Interviewer: A tyrosine flanked by acidic residues stands out at this site on the target, a coil containing protein from Pseudomonadota.

The target sequence is: MPHTLNNQEIVMLRAEVEMLMKERQTLLKVAGAAAVFVAELDPDKLPEDTYDAADMLAESLNNVSEETLRDSLEVVKAEIVQA

The starting minibinder, 94 residues long, is: SEAIKAVRRFGAKNNLAGVSQMIQRHLEHPEDSLEEKKERAKRVERHFKRAEEYLEQLGGKDAEFVEEFRKEKAELKVRFAEMAADIEAEEAAQ

Predicted complex (target, then binder):
Amino acid sequence: MPHTLNNQEIVMLRAEVEMLMKERQTLLKVAGAAAVFVAELDPDKLPEDTYDAADMLAESLNNVSEETLRDSLEVVKAEIVQA
Amino acid sequence: SEAIKAVRRFGAKNNLAGVSQMIQRHLEHPEDSLEEKKERAKRVERHFKRAEEYLEQLGGKDAEFVEEFRKEKAELKVRFAEMAADIEAEEAAQ
Repeated sequence: MPHTLNNQEIVMLRAEVEMLMKERQTLLKVAGAAAVFVAELDPDKLPEDTYDAADMLAESLNNVSEETLRDSLEVVKAEIVQA
Repeated sequence: SEAIKAVRRFGAKNNLAGVSQMIQRHLEHPEDSLEEKKERAKRVERHFKRAEEYLEQLGGKDAEFVEEFRKEKAELKVRFAEMAADIEAEEAAQ
């Protein structure tokens, strides 16, 4: 007989999923804002000693999946349009 | 996707800017220790490697960017060779 989730387990899992979805949306906004920021930066005009941090940001964004990057940009786009 | 291409173009150019800054610091700070100068040269090499990795990920679709990038990289390579020679000469004198 395969086991099934009881009602208490279902309630706990739904609460955890809801929390994770909210946290994911917050992180998507950060990633989307970072991508827009990086795309507008001029490397020749960066302040002294910021090049390593800027590369860390670019590398992090470059490692984001295309699906997640697209989702993150949609989150940021929605924030901009809400005027 | 245009966003990832912009990130990769930025990554490539930012790493060449980092090379330029490290070479400039070498010229402006001859008083730095030999160990500091050697560490800076290692950072230049890492910047060159990272810049090339971004360029490879772009592929050949942005030919004008690639051509300008390679010209800038070649010029920086000449300047870095001079920096490396200065460091080697200082090390030999010790």

How do they meet?

Designer: That tyrosine is the target's Y51. Binder helix 1 lies against it and a nearby nonpolar patch, while helix 2 faces the target's D52, D55 and E59. Every structure and outcome here is computed, with no measured affinity behind it. Each mutant is compared with the best design so far, the parent sequence.

Interviewer: How would you characterise the impact of K13→M on the bound state?

Designer: It is predicted to be essentially unaltered. The helix 1 lysine rests against target P43, and methionine only grazes it, so that contact seems to count for little.

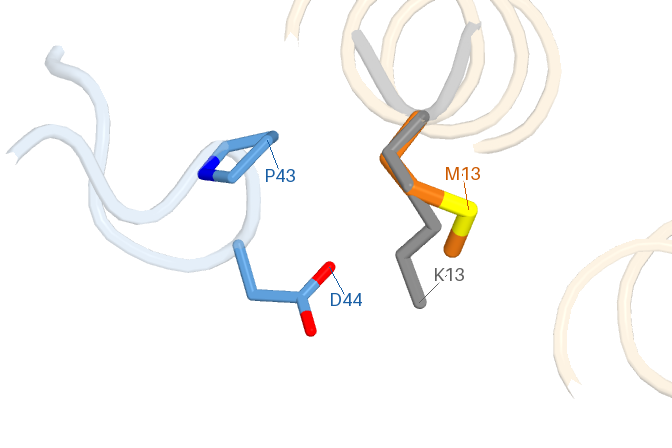
K13→M beside target P43 and D44, with the old side chain gray, the new one orange and target residues blue. In every panel, a dashed line is a polar contact in that particular model; a bond that most other predictions lack is treated as absent in the text.

Interviewer: Is the Y54→W mutant a weaker or stronger partner for the target?

Designer: Much stronger, the prediction says. On helix 2, tyrosine hydrogen-bonds to target D55 and E59 and leans on N62. Tryptophan gives up the bonds to E59, keeps one to D55, and lies across A58, E59 and N62. Its broader ring probably covers this target helix better, though contacts shift elsewhere too, including a new salt bridge from binder R46 to target D52. This becomes the parent sequence.

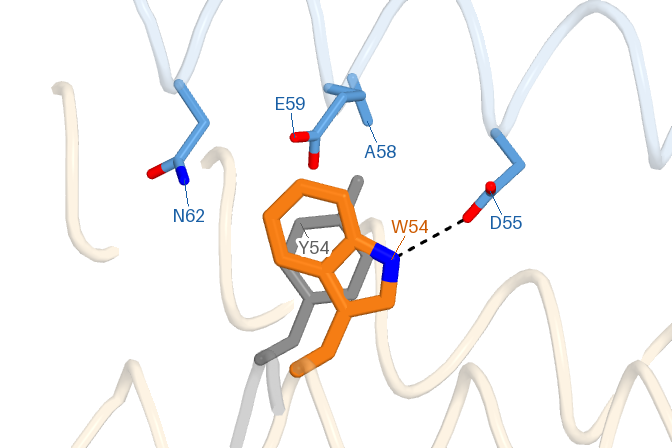
Y54→W with target D55, A58, E59 and N62.

Interviewer: Is G18→A a neutral change as far as binding goes?

Designer: Yes, neutral as modelled. Glycine on helix 1 hardly reaches target Y51. Alanine's methyl group does meet the ring, but the bridge from binder R46 to target D52 goes, and there is no net gain. Glycine stays.

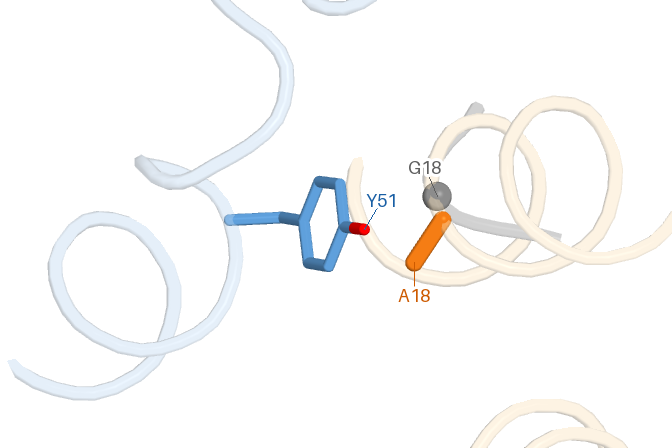
G18→A with target Y51.

Interviewer: What does I4→Q do to the bound state?

Designer: Its computed stability hardly moves. Isoleucine, early in helix 1, touches target N62, whereas glutamine touches E66. One peripheral contact seems about as useful as the other.

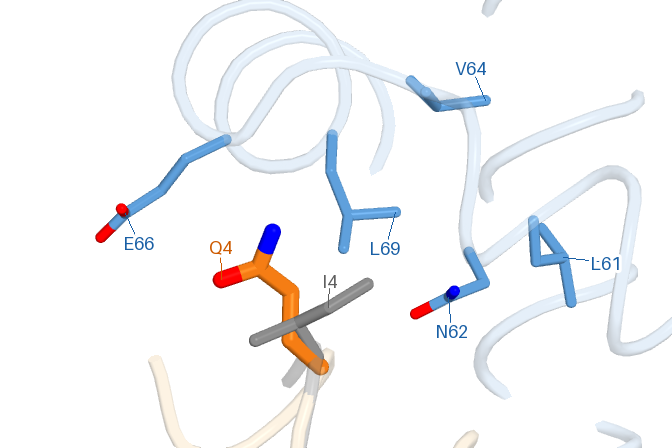
I4→Q with target L61, N62, V64, E66 and L69.

Interviewer: Does F10→I make a weaker or stronger partner?

Designer: A far weaker one is predicted. The helix 1 phenylalanine nestles among target V38, L41, P43, A54 and A58. Isoleucine reaches only V38 and A39, and binder N14 loses its bond to the backbone of target Y51. Being hydrophobic is apparently insufficient without the ring's reach and shape.

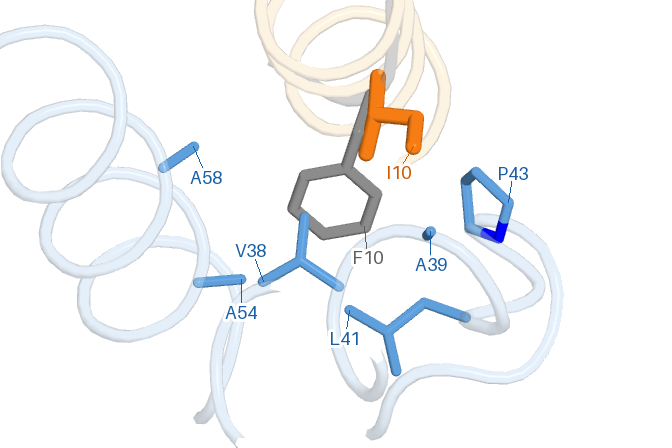
F10→I with target V38, A39, L41, P43, A54 and A58.

Interviewer: Is R50→E neutral for binding?

Designer: No, it's predicted to be highly detrimental. Arginine on helix 2 forms salt bridges with target D55 and E59. Glutamate removes them and puts a negative charge beside D55, which likely repels it. Binder W54 also loses its hydrogen bond to that aspartate.

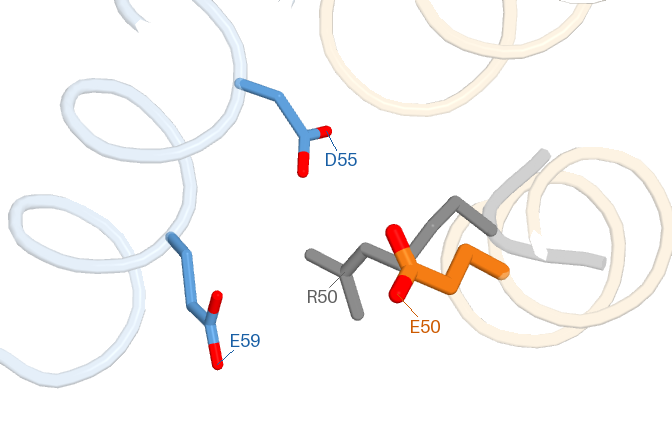
R50→E with target D55 and E59.

Interviewer: How does G18→V affect the bound state?

Designer: The modelled complex is strongly destabilised. Valine presses on target Y51, which glycine only brushes, while binder R43 and R46 lose their salt bridges to target D52. Since alanine is tolerated, I infer that a branched side chain takes up too much room.

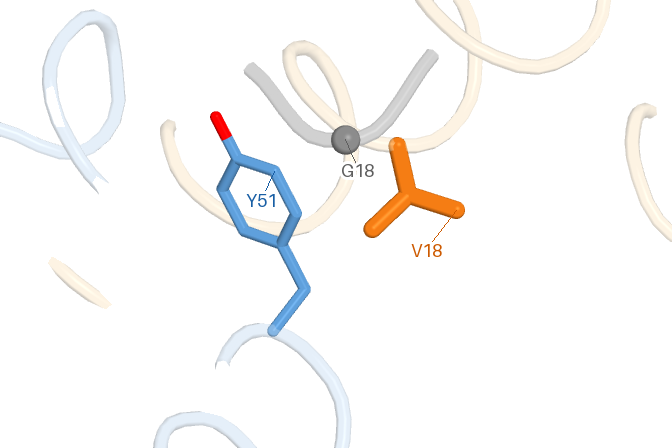
G18→V with target Y51.

Interviewer: Is the A3→G mutant a weaker or stronger partner?

Designer: Neither, going by the prediction. Removing this methyl group at the start of helix 1 nearly ends its contact with target L69. Binder I4 picks up L69, which may compensate.

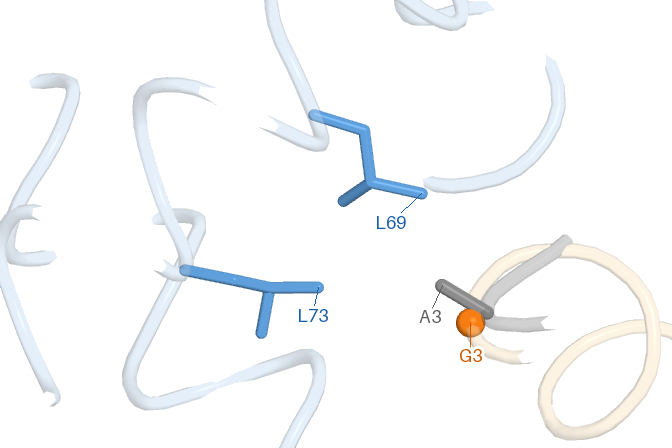
A3→G with target L69 and L73.

Interviewer: Would you call Q57→S a neutral swap?

Designer: Yes, computed binding is about the same. The helix 2 glutamine hydrogen-bonds to target N62, and the shorter serine finds no lasting contact. That bond looks dispensable, but dropping it gains nothing, so the parent sequence stands.

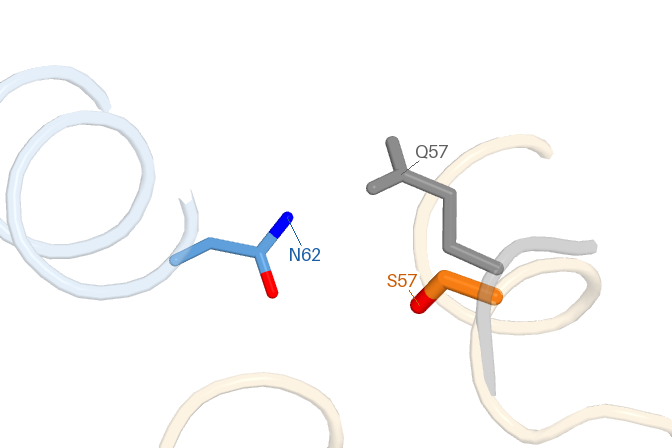
Q57→S with target N62.

Interviewer: What is the impact of G18→I on the bound state?

Designer: A large destabilisation is predicted. Unlike glycine, isoleucine sits against target Y51 and D55, but binder W54 loses its bond to D55 and binder R46 its bridge to target D52. The added bulk seems to disturb the surrounding fit.

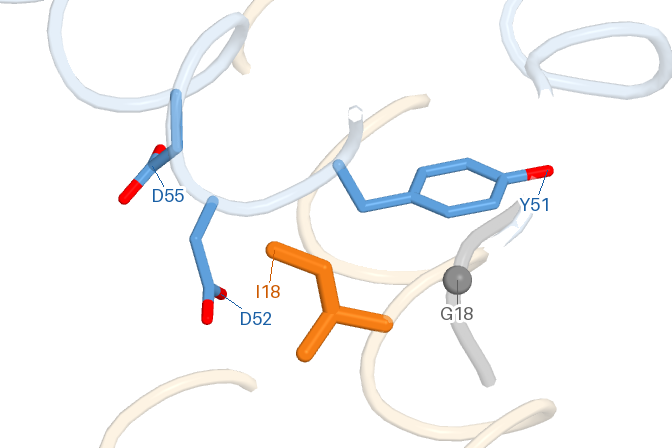
G18→I with target Y51, D52 and D55.

Interviewer: And is G18→L a weaker or stronger partner?

Designer: Much weaker, it appears from the model. Leucine also makes the contact with target Y51 that glycine mostly lacks, while binder Q21 comes off that ring and binder A17 off target P43. Leucine branches farther from the backbone than valine or isoleucine, so size is the likelier shared problem.

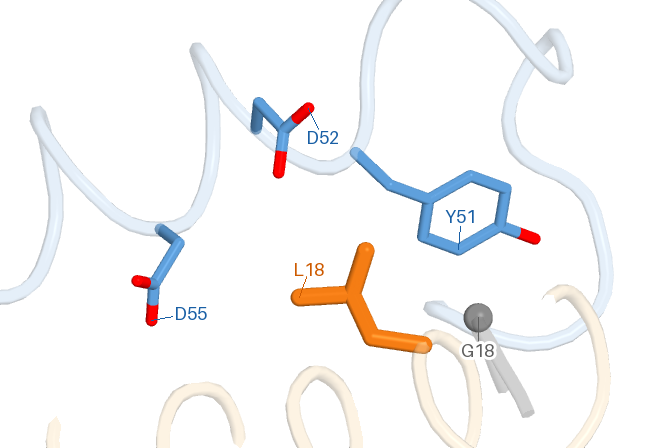
G18→L with target Y51, D52 and D55.

Interviewer: Is A17→L neutral as far as binding goes?

Designer: No, the prediction is that it's severely detrimental. Alanine on helix 1 tucks against target P43 and Y51. With leucine, the binder cannot be placed reliably, so there are no new contacts to interpret. Crowding is plausible, but only a guess.

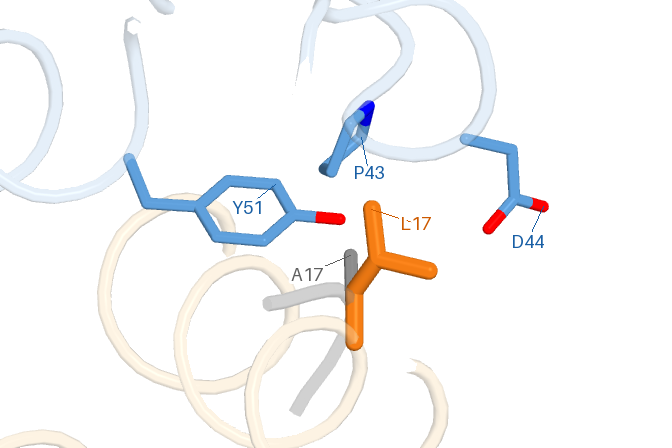
A17→L with target P43, D44 and Y51.

Interviewer: How does the bound state respond to R50→L?

Designer: It is expected to be destabilised. Leucine scarcely reaches target D55 and cannot replace arginine's salt bridges to D55 and E59. Losing the positive charge seems costly even without adding a negative one.

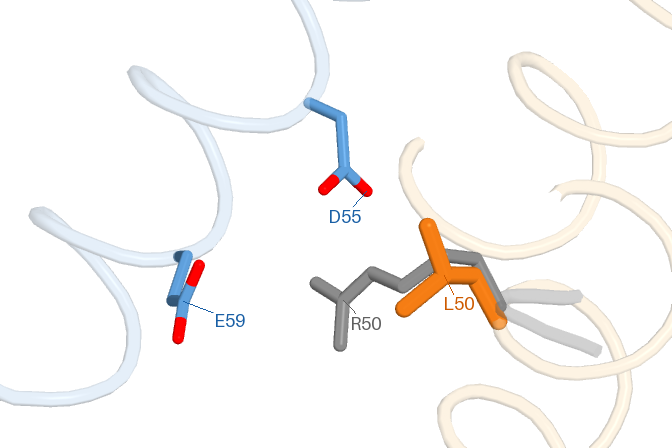
R50→L with target D55 and E59.

Interviewer: Does R50→V give a weaker or stronger partner?

Designer: Far weaker, as computed. Valine likewise forfeits the salt bridges and only skims target D55. The contacts don't explain why it fares worse than leucine, but every replacement tried here argues for arginine.

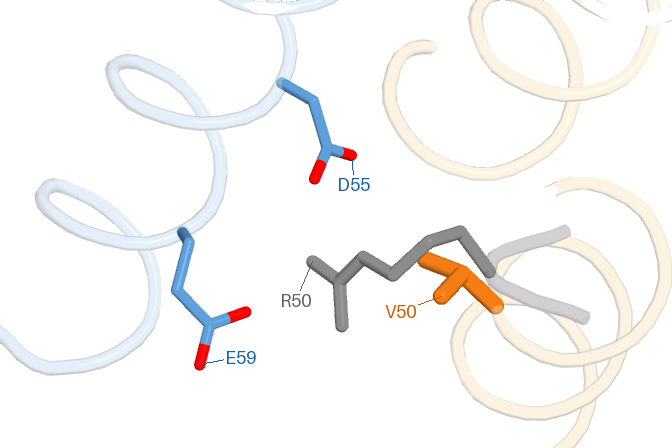
R50→V with target D55 and E59.

Interviewer: Is N14→T a neutral change?

Designer: Yes, it's predicted to be neutral. The helix 1 asparagine hydrogen-bonds to the backbone of target Y51, while threonine settles against target A54. A small nonpolar contact may make up for the lost bond. Asparagine is kept.

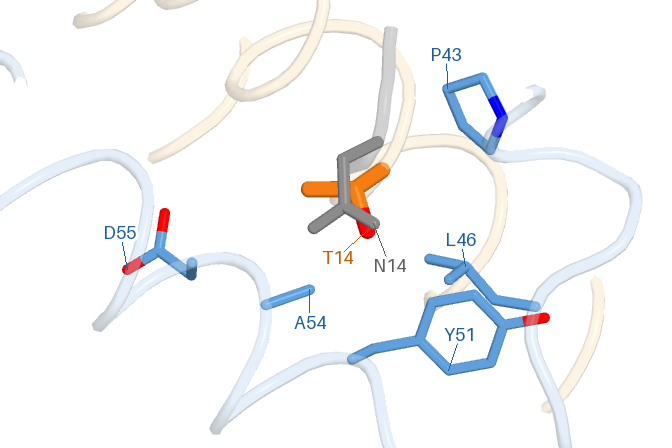
N14→T with target P43, L46, Y51, A54 and D55.

Interviewer: How would you describe the bound state after R46→Y?

Designer: Practically unaltered in the model. The helix 2 arginine pairs with target D52, whereas tyrosine makes only glancing contact with D52 and D55. This bridge appears expendable, so its loss is unlikely by itself to explain the setbacks in other mutants.

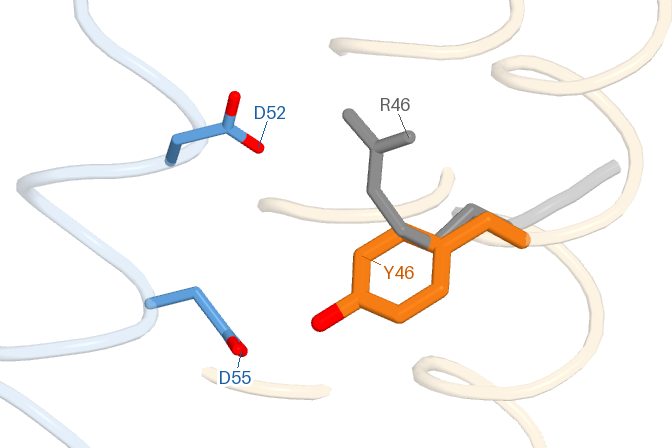
R46→Y with target D52 and D55.

Interviewer: Is the A17→N mutant a weaker or stronger partner?

Designer: Weaker, according to the prediction. Asparagine exchanges alanine's close fit against target P43 and Y51 for hydrogen bonds to D44 and the P43 backbone. Those bonds may not repay the cost of shedding water and accommodating a larger group. As with leucine, the result suggests this position suits something small.

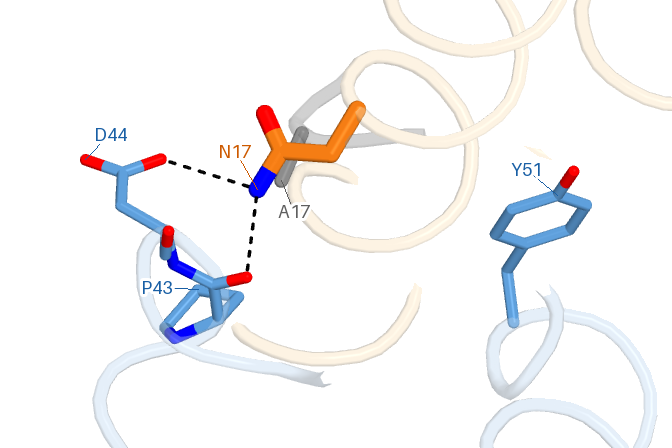
A17→N with target P43, D44 and Y51.

Interviewer: Is R8→N neutral for binding?

Designer: No, it's computed to be detrimental. Arginine reaches from helix 1 to hydrogen-bond with target N62. Asparagine hardly touches it, probably being too short, and binder I4 loses contact with N62 as well.

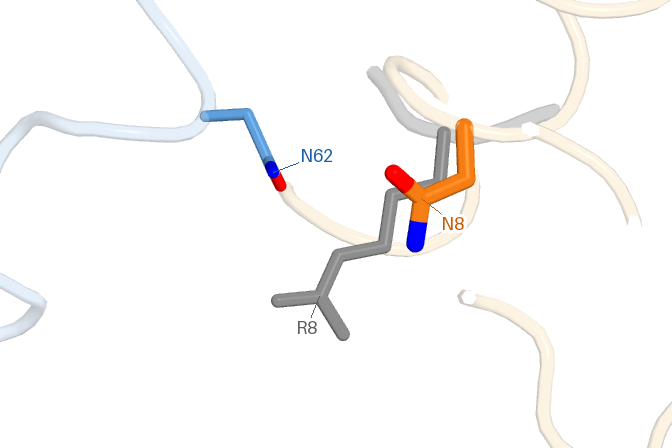
R8→N with target N62.

Interviewer: How would you characterise the impact of Q21→K on the bound state?

Designer: It is predicted to be stabilised. The helix 1 glutamine hydrogen-bonds to target Y51 and the L46 backbone. Lysine gives up the bond to Y51 but still lies along its ring, and bonds to the backbones of both D44 and L46. Its charged tip probably suits those carbonyl oxygens and their acidic surroundings. This becomes the parent sequence.

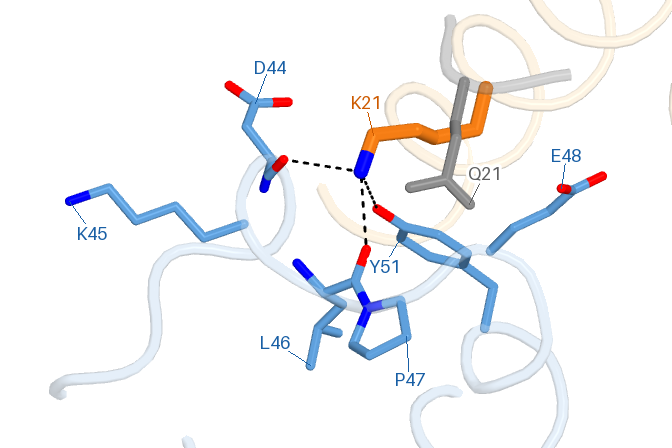
Q21→K with target D44, K45, L46, P47, E48 and Y51.

Interviewer: Which design comes out best overall?

Designer: The one carrying Y54→W + Q21→K, which is predicted to bind far better than the starting design.

Its sequence is: SEAIKAVRRFGAKNNLAGVSKMIQRHLEHPEDSLEEKKERAKRVERHFKRAEEWLEQLGGKDAEFVEEFRKEKAELKVRFAEMAADIEAEEAAQ

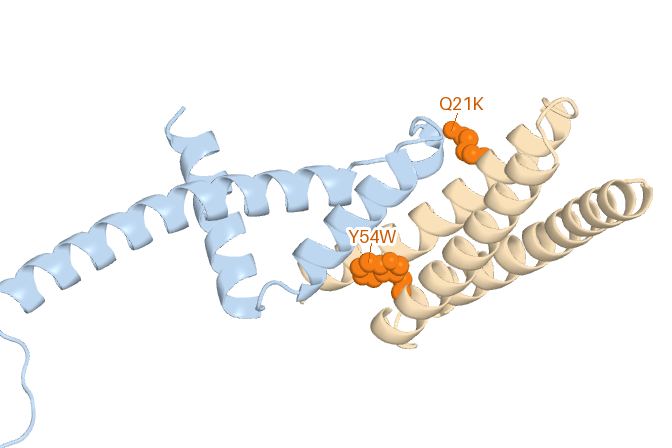
The whole final complex, with the target pale blue, the binder pale orange and the side chains of Y54→W + Q21→K as orange spheres.

Interviewer: So what does this target want from a binder?

Designer: The predictions favor two aromatic anchors on the binder: F10 in the nonpolar patch formed by target V38, L41, P43, A54 and A58, and W54 across target A58, E59 and N62. They also favor long, positively charged side chains in particular places: binder R50 at target D55 and E59, binder K21 at the backbone of target D44 and L46, and binder R8 at target N62.

Beside target Y51, they favor small binder residues, alanine at 17 and glycine or alanine at 18. Binder positions 3, 4, 13, 14, 46 and 57 each tolerate the one swap tried, so a visible contact need not be an important one. The changes to avoid, on these predictions, are bulk at 17 or 18, trading the ring at 10 for a shorter branched chain, shortening the side chain at 8, and removing or reversing the charge at 50.